Engineer: The surface in question is a patch of strands and neighbouring loops on an archaeal DUF2283 domain-containing protein, and the binder is a nanobody.

The target is MNKFNFDYSEYSDILHIHKDGYVTKGSAEVGDFTLDFDSNEEIVGIEIENASEFFNNLDIDKVSLNEMKGAEFVIDKRNPQCNLIFLKLQLQNSIKKIPIPMPVVA

The starting binder is QVQLVESGGGSVQAGGSLRLSCAASGQTSSIRTVGWFRQAPGKEREGVAALITSDGSTYYADSVKGRFTVSLDNAKNTVYLQMNSLKPEDTALYYCAAARLRIRGPDLEGLYDYWGQGTQVTVSA

The two are predicted to dock like this:
Amino acid sequence: MNKFNFDYSEYSDILHIHKDGYVTKGSAEVGDFTLDFDSNEEIVGIEIENASEFFNNLDIDKVSLNEMKGAEFVIDKRNPQCNLIFLKLQLQNSIKKIPIPMPVVA
Amino acid sequence: QVQLVESGGGSVQAGGSLRLSCAASGQTSSIRTVGWFRQAPGKEREGVAALITSDGSTYYADSVKGRFTVSLDNAKNTVYLQMNSLKPEDTALYYCAAARLRIRGPDLEGLYDYWGQGTQVTVSA
């Protein structure tokens, strides 16, 4: 499993998850997310703005985000019209797996 | 959907200037980024410049930074690439491309949804 770096800032309310050892060559904004891409156009990082509001709708509060022990993501590309991002958050006392469908660009 | 038509290509001597135009028609309100790419004979297509339509942010490949300028005319739905101090190495087929995503960088061609057919730029020594 690839190692990830993550950071949640209570002041900015931004969660950033990035694959360790990968270099970002560019980024793209998709909805409320910013995706970082490497030179092979693979997603190597995700930034979520207003993270507390997003995760509160999934019953993950700001304290849990601030005490998070780990964060990873996996991109499911099996549907050619929609990428599905799976976040795996290791909270203080639980692990949450959150599917995030990306907007379809038609 | 969206149609892109490039114009303004031609032949010029090294040190000269050209301005390329990319006219967009169709559902242009969905476009968030316009990019310029180029392909020299026998080489892979490479990113040249990009402009984000909502705020005018621009990005350039290192090889053209300081010499090329991308700009937008909203009234005409046209993006321009001003190419100054041209070099023989700039000789290529230049493509305009448009994306529905805001792309912060001059590359990532796989994220572009619409492509023009290209306009030839030839720079002689």
């Amino acid at each position: 499993m690839n190692k990830f770096n993550f950071d949640y800032s209570e002041y900015s309310d931004i969660l950033h998850i990035h694959k360790d050892g990968y270099v970002t060559k560019g980024s793209a904004e998709v909805g409320d997310f910013t995706l970082d891409f490497d030179s092979n156009e693979e997603i190597v990082g995700i930034e979520i703005e207003n993270a507390s509001e997003f995760f509160n709708n999934l019953d993950i509060d700001k304290v849990s985000l601030n005490e998070m022990k780990g964060a990873e993501f996996v991109i499911d590309k099996r549907n050619p019209q929609c990428n599905l991002i799976f976040l795996k958050l290791q909270l203080q006392n639980s692990i949450k797996k959150i599917p995030i469908p990306m907007p379809v660009v038609a | 959907q969206v149609q892109l038509v490039e114009s303004g290509g031609g032949s010029v001597q090294a040190g000269g200037s050209l301005r390329l135009s990319c006219a967009a028609s169709g559902q242009t309100s969905s476009i968030r980024t316009v990019g310029w790419f180029r392909q020299a004979p026998g080489k892979e297509r490479e990113g040249v410049a990009a402009l984000i339509t909502s705020d005018g942010s621009t990005y350039y490949a290192d090889s053209v930074k300081g010499r090329f300028t991308v700009s937008l005319d909203n009234a005409k739905n046209t993006v321009y690439l001003q190419m100054n101090s041209l070099k023989p190495e700039d000789t290529a087929l230049y493509y305009c491309a448009a994306a529905r995503l805001r792309i912060r960088g001059p590359d990532l061609e796989g994220l572009y949804d619409y492509w023009g057919q290209g306009t030839q730029v030839t720079v002689s020594a």

Analyst: Every structure and outcome here is computed, and none is measured. Numbering runs sequentially along each chain, with no antibody scheme. All the replacements fall in the binder's CDR3 loop, and each variant is compared with the reference, the best design so far.

Engineer: Can you tell me how binding shifts, if at all, with L111F?

Analyst: It is predicted to shift downward. Neither the start nor this variant has a reliable placement on the target, so contacts cannot say why. The start remains the reference.

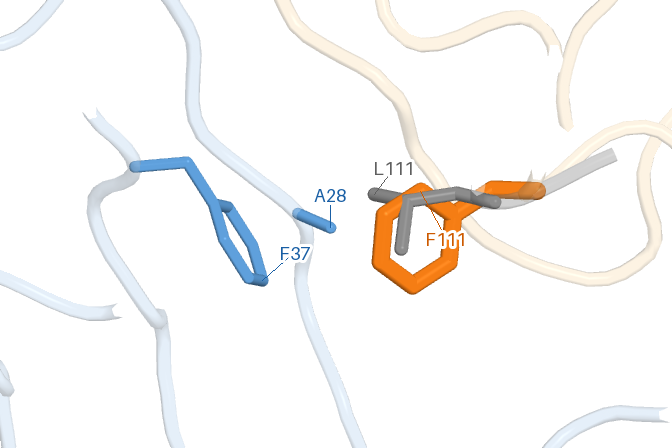
L111F near target A28 and F37, with the old side chain gray, the new one orange and target residues blue. Only one of the repeated predictions is pictured each time, with dashes for its possible hydrogen bonds; the text counts only contacts that most of the models share.

Engineer: Would an L108A+G110S variant lose grip?

Analyst: Yes, its predicted grip loosens. It shortens one side chain and adds a small polar one, but there is still no dependable pose to interpret. Both are dropped.

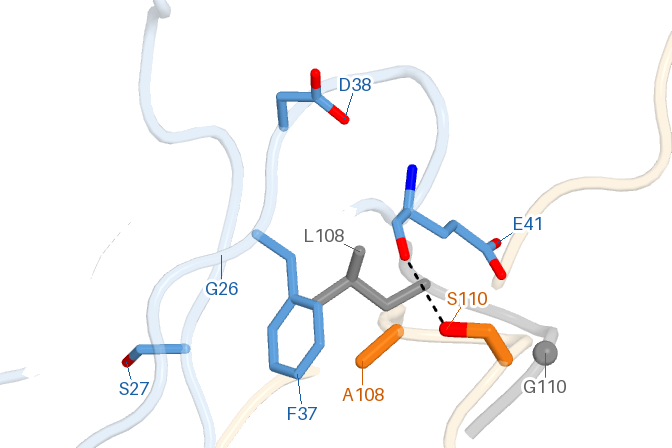
L108A+G110S near target G26, F37 and E41.

Engineer: Estimate whether E109Q+D113G improves, impairs or maintains binding.

Analyst: It likely improves it, and becomes the reference. A definite pose appears, with a backbone hydrogen bond linking binder Q109 to target E41, and binder G113 grazing target A106. Shedding two negative charges plausibly suits a patch bearing glutamates, though neither replacement can be credited alone.

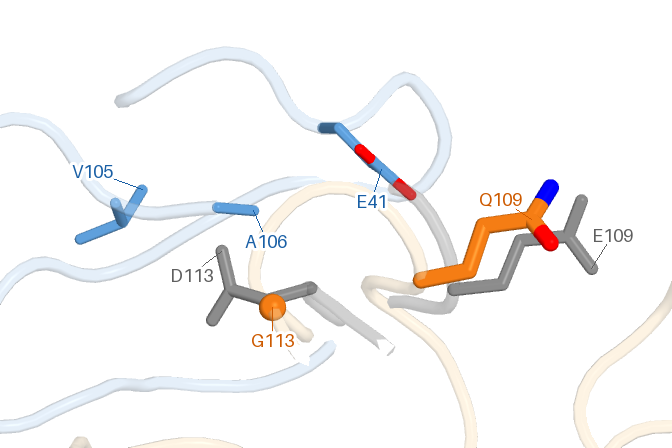
E109Q+D113G near target E41, V105 and A106.

Engineer: What does L111F do on this reference?

Analyst: It sharply weakens predicted binding. The leucine rests against target F37, and with phenylalanine the pose becomes uncertain. The larger ring may not fit the loop as it stands, so leucine stays.

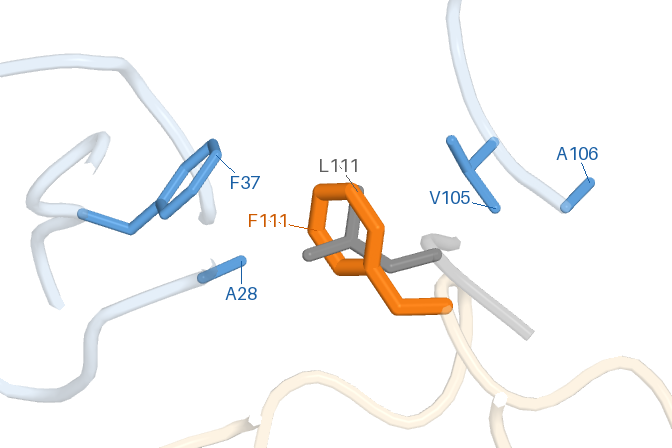
L111F near target A28, F37 and V105.

Engineer: True or false: L108G makes a weaker binder.

Analyst: True, much weaker in the prediction. Binder L108 lies against target G26, F37 and E41, and glycine leaves no reliable pose. This version of the loop seems to need that packing, so the reference stands.

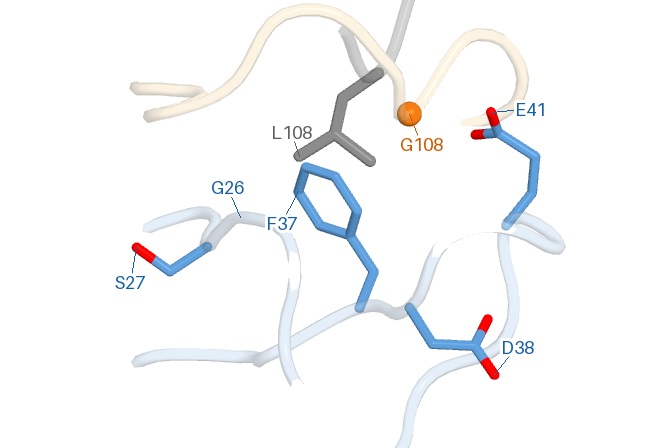
L108G near target G26, F37 and E41.

Engineer: Which way does binding shift with R104W?

Analyst: It doesn't shift appreciably in the model. Arginine's salt bridge to target E29 gives way to tryptophan packing along S27, A28 and E29, while the backbone hydrogen bond with S27 survives. That main-chain link may matter more than the side chain. Arginine stays.

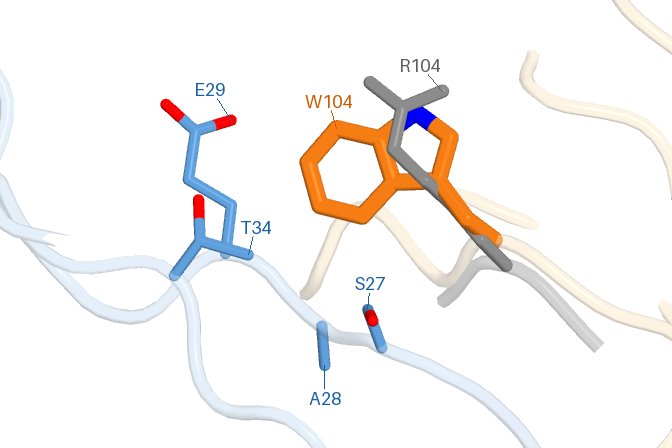
R104W near target S27, A28 and E29.

Engineer: If L101F were made, would it lose grip?

Analyst: No, its grip is expected to tighten. Leucine touches target V30 and V105, and phenylalanine keeps both while reaching P103. The broader ring probably covers this nonpolar patch more fully. F101 joins the reference.

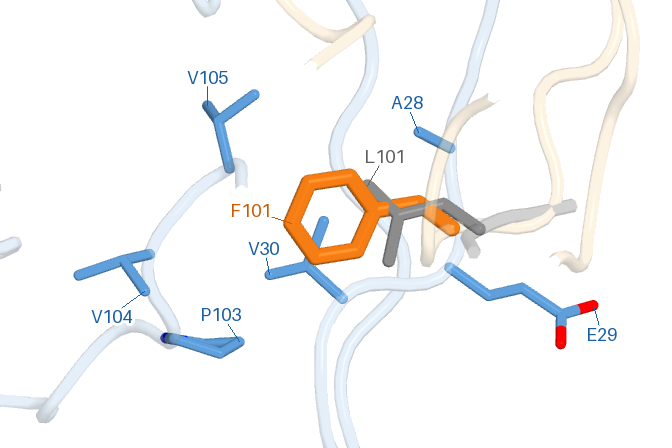
L101F near target V30, P103 and V105.

Engineer: What is your estimate for R102K?

Analyst: It likely maintains binding. Lysine keeps the packing and backbone hydrogen bond with target E29 but loses the salt bridge. Meanwhile binder R100 gains a hydrogen bond to the backbone of target V104, which may compensate. The reference keeps R102.

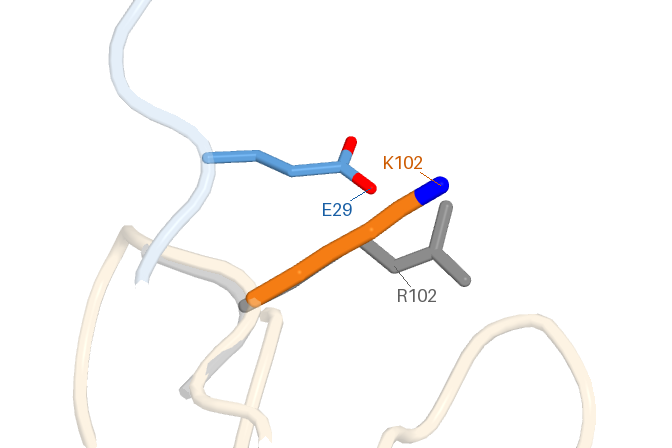
R102K beside target E29.

Engineer: What does G110M do to binding?

Analyst: Nothing notable; predicted binding holds steady. Glycine has a backbone hydrogen bond to target E41, whereas methionine packs against F37 and E41. Binder L108 gains a backbone bond to E41 and Q109 loses one, which looks like an even trade. It is not adopted.

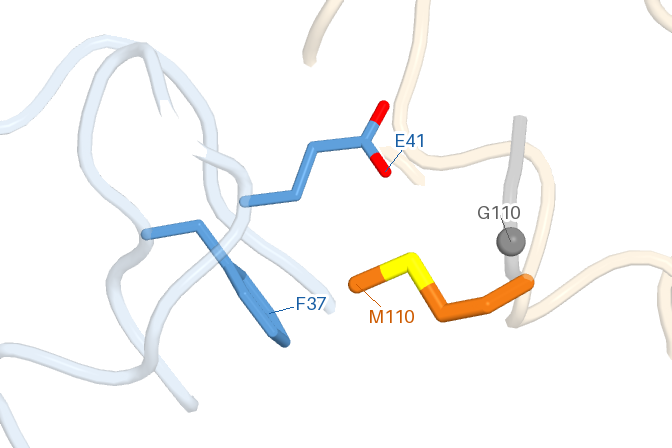
G110M near target F37 and E41.

Engineer: True or false: R100F weakens the binder.

Analyst: True, and the predicted loss is large. Arginine only brushes target V104 and V105, and phenylalanine makes no lasting contact. Such light contact hardly explains the drop, though arginine's charge or hydrogen bonding may matter. R100 stays.

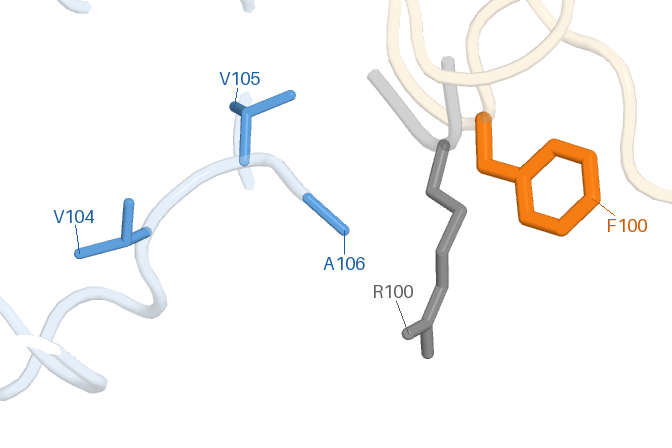
R100F near target V104, V105 and A106.

Engineer: How does binding shift with L108G+L111F?

Analyst: Upward, in the prediction, so both enter the reference. Where L111 touches only target F37, F111 nestles among A28, V30, L35 and F37. Position 108 swaps its packing for a backbone hydrogen bond to target E41, binder G110 loses its own, and binder I103 now meets F37. Each replacement is harmful alone in earlier references, so I infer that removing the leucine lets the loop seat the ring, which makes up for the lost packing.

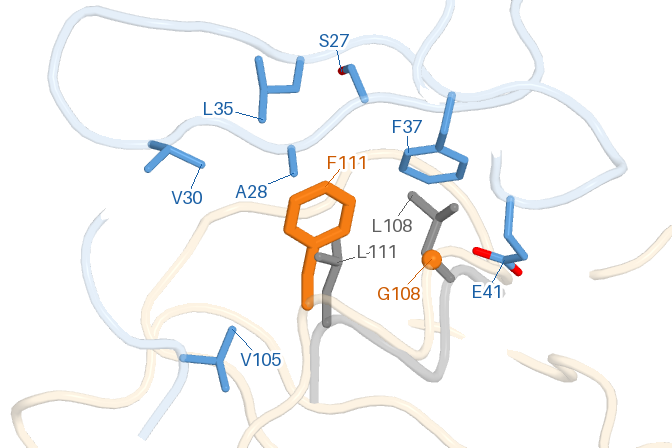
L108G+L111F near target A28, V30, L35, F37 and E41.

Engineer: Would F101R lose grip?

Analyst: Yes, its modelled grip loosens greatly. The ring's packing on target V30, P103 and V105 gives way to an uncertain pose. A charged side chain seems ill suited to those nonpolar neighbours, and F101 is kept.

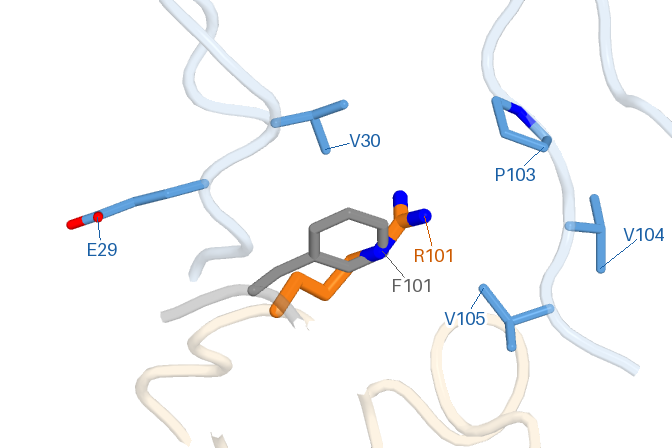
F101R near target V30, P103 and V105.

Engineer: Does R104S improve, impair or maintain binding?

Analyst: It likely maintains it. Serine loses the salt bridge to target E29 but keeps the backbone bond with S27. As with tryptophan, the charge appears dispensable. The reference is unchanged.

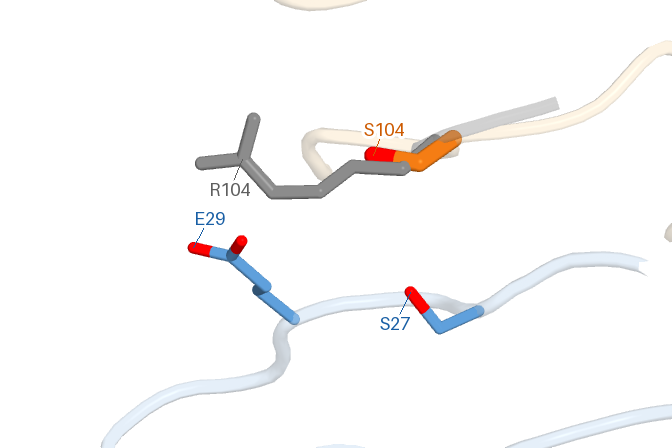
R104S near target S27 and E29.

Engineer: What does G110M do with G108 and F111 in place?

Analyst: It strengthens predicted binding and is carried forward. Here glycine merely skims target V105, while methionine packs on E41 and I43, and binder Q109 also settles against E41. This time there is no hydrogen bond at 110 to give up, which may be why the added packing pays.

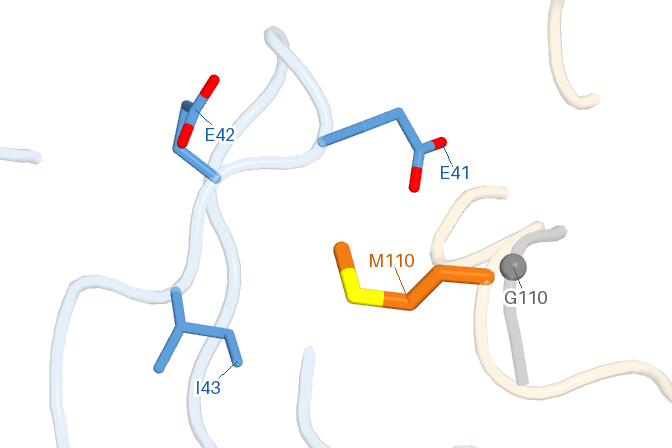
G110M near target E41, E42 and I43.

Engineer: True or false: F101L+Q109R makes a weaker binder.

Analyst: True, far weaker as modelled. Leucine touches target E29, V30 and P103 but misses V105. R109 keeps the backbone bond to target E41 without glutamine's packing. Binder M110 gains target E42, and binder R100 loses A106. Giving up the ring probably contributes, given the L101F result, but the two effects cannot be separated. Neither is kept.

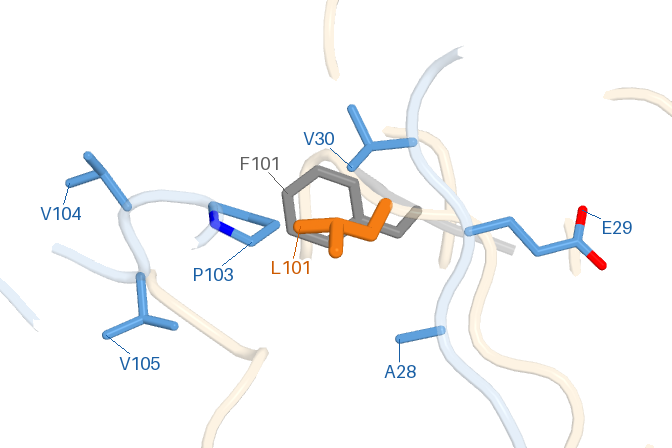
F101L near target E29, V30, P103 and V105.

Engineer: Can you tell me how binding shifts with R104H+F111G?

Analyst: It is predicted to shift steeply downward, with no reliable pose. Arginine's links to target S27 and E29 and the ring's packing on A28, V30, L35 and F37 are all in doubt. Since 104 tolerates tryptophan and serine, I suspect the missing ring, though histidine is untested alone. The reference holds.

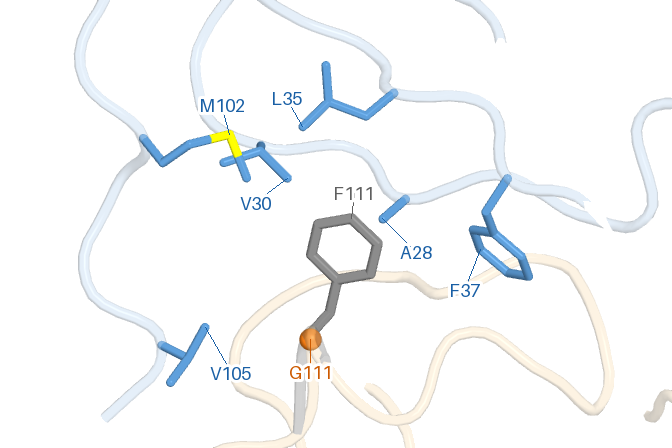
F111G, laid onto the earlier design's pose, near target A28, V30, L35 and F37.

Engineer: If D107G were made, would it lose grip?

Analyst: No, its predicted grip tightens, making it the reference. The aspartate packs on target F37 but holds a negative charge close to E41. Glycine scarcely touches either, and binder M110 also loses its contact with E41. Relief of charge repulsion plausibly outweighs the lost packing.

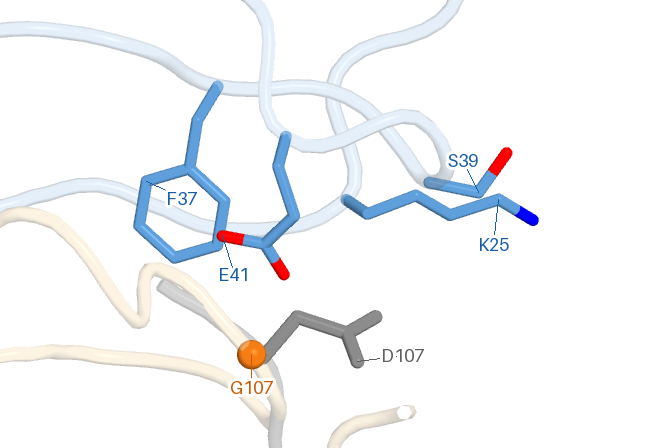
D107G near target K25, F37 and E41.

Engineer: Estimate the effect of G107D+G108D.

Analyst: It likely impairs binding severely. G107 sits lightly by target F37 and E41, and G108 has a backbone bond to E41; with two aspartates, no dependable pose remains. Repulsion from E41 or lost flexibility could be responsible. Both glycines stay.

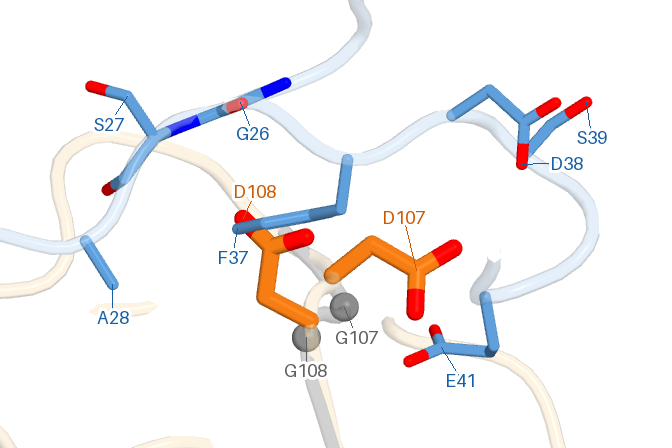
G107D+G108D, laid onto the earlier design's pose, near target F37, D38 and E41.

Engineer: Which design comes out best overall?

Analyst: The one carrying L101F+D107G+L108G+E109Q+G110M+L111F+D113G. It is predicted to bind far better than the start, with a confidently modelled interface.

Its sequence is QVQLVESGGGSVQAGGSLRLSCAASGQTSSIRTVGWFRQAPGKEREGVAALITSDGSTYYADSVKGRFTVSLDNAKNTVYLQMNSLKPEDTALYYCAAARFRIRGPGGQMFYGYWGQGTQVTVSA

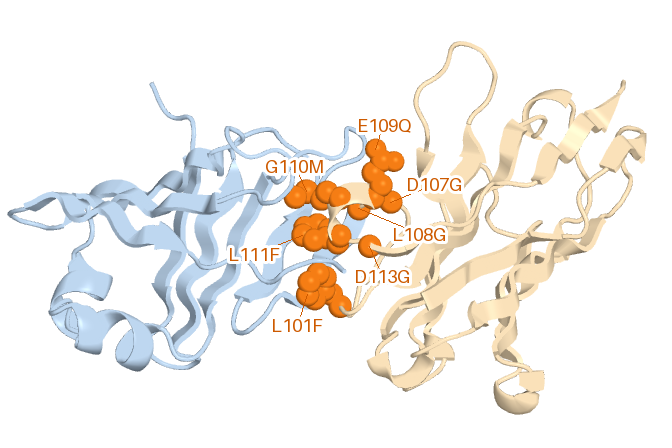
The whole final complex, with the target pale blue, the binder pale orange and side chains that differ from the start as orange spheres.

Engineer: So what does this target want from a binder?

Analyst: The predictions favor a CDR3 that combines nonpolar packing with backbone hydrogen bonds. Phenylalanine at binder 101 covers target V30, P103 and V105. Another at 111 meets A28, L35 and F37, but helps only when accompanied by glycine at 108. Binder I103 adds packing on A28 and F37, M110 on I43, and Y114 on A106.

The main chain at binder 102 and 104 pairs with target E29 and S27, and either salt bridge to E29 seems individually expendable. Binder G108 and Q109 make backbone bonds to target E41, and R100, worth keeping, bonds to the backbone of V104.

The predictions disfavor acidic side chains near target E41, arginine at binder 101 and phenylalanine at 100. They also warn against judging replacements at 108, 110 and 111 in isolation, since each depends on the rest of the loop.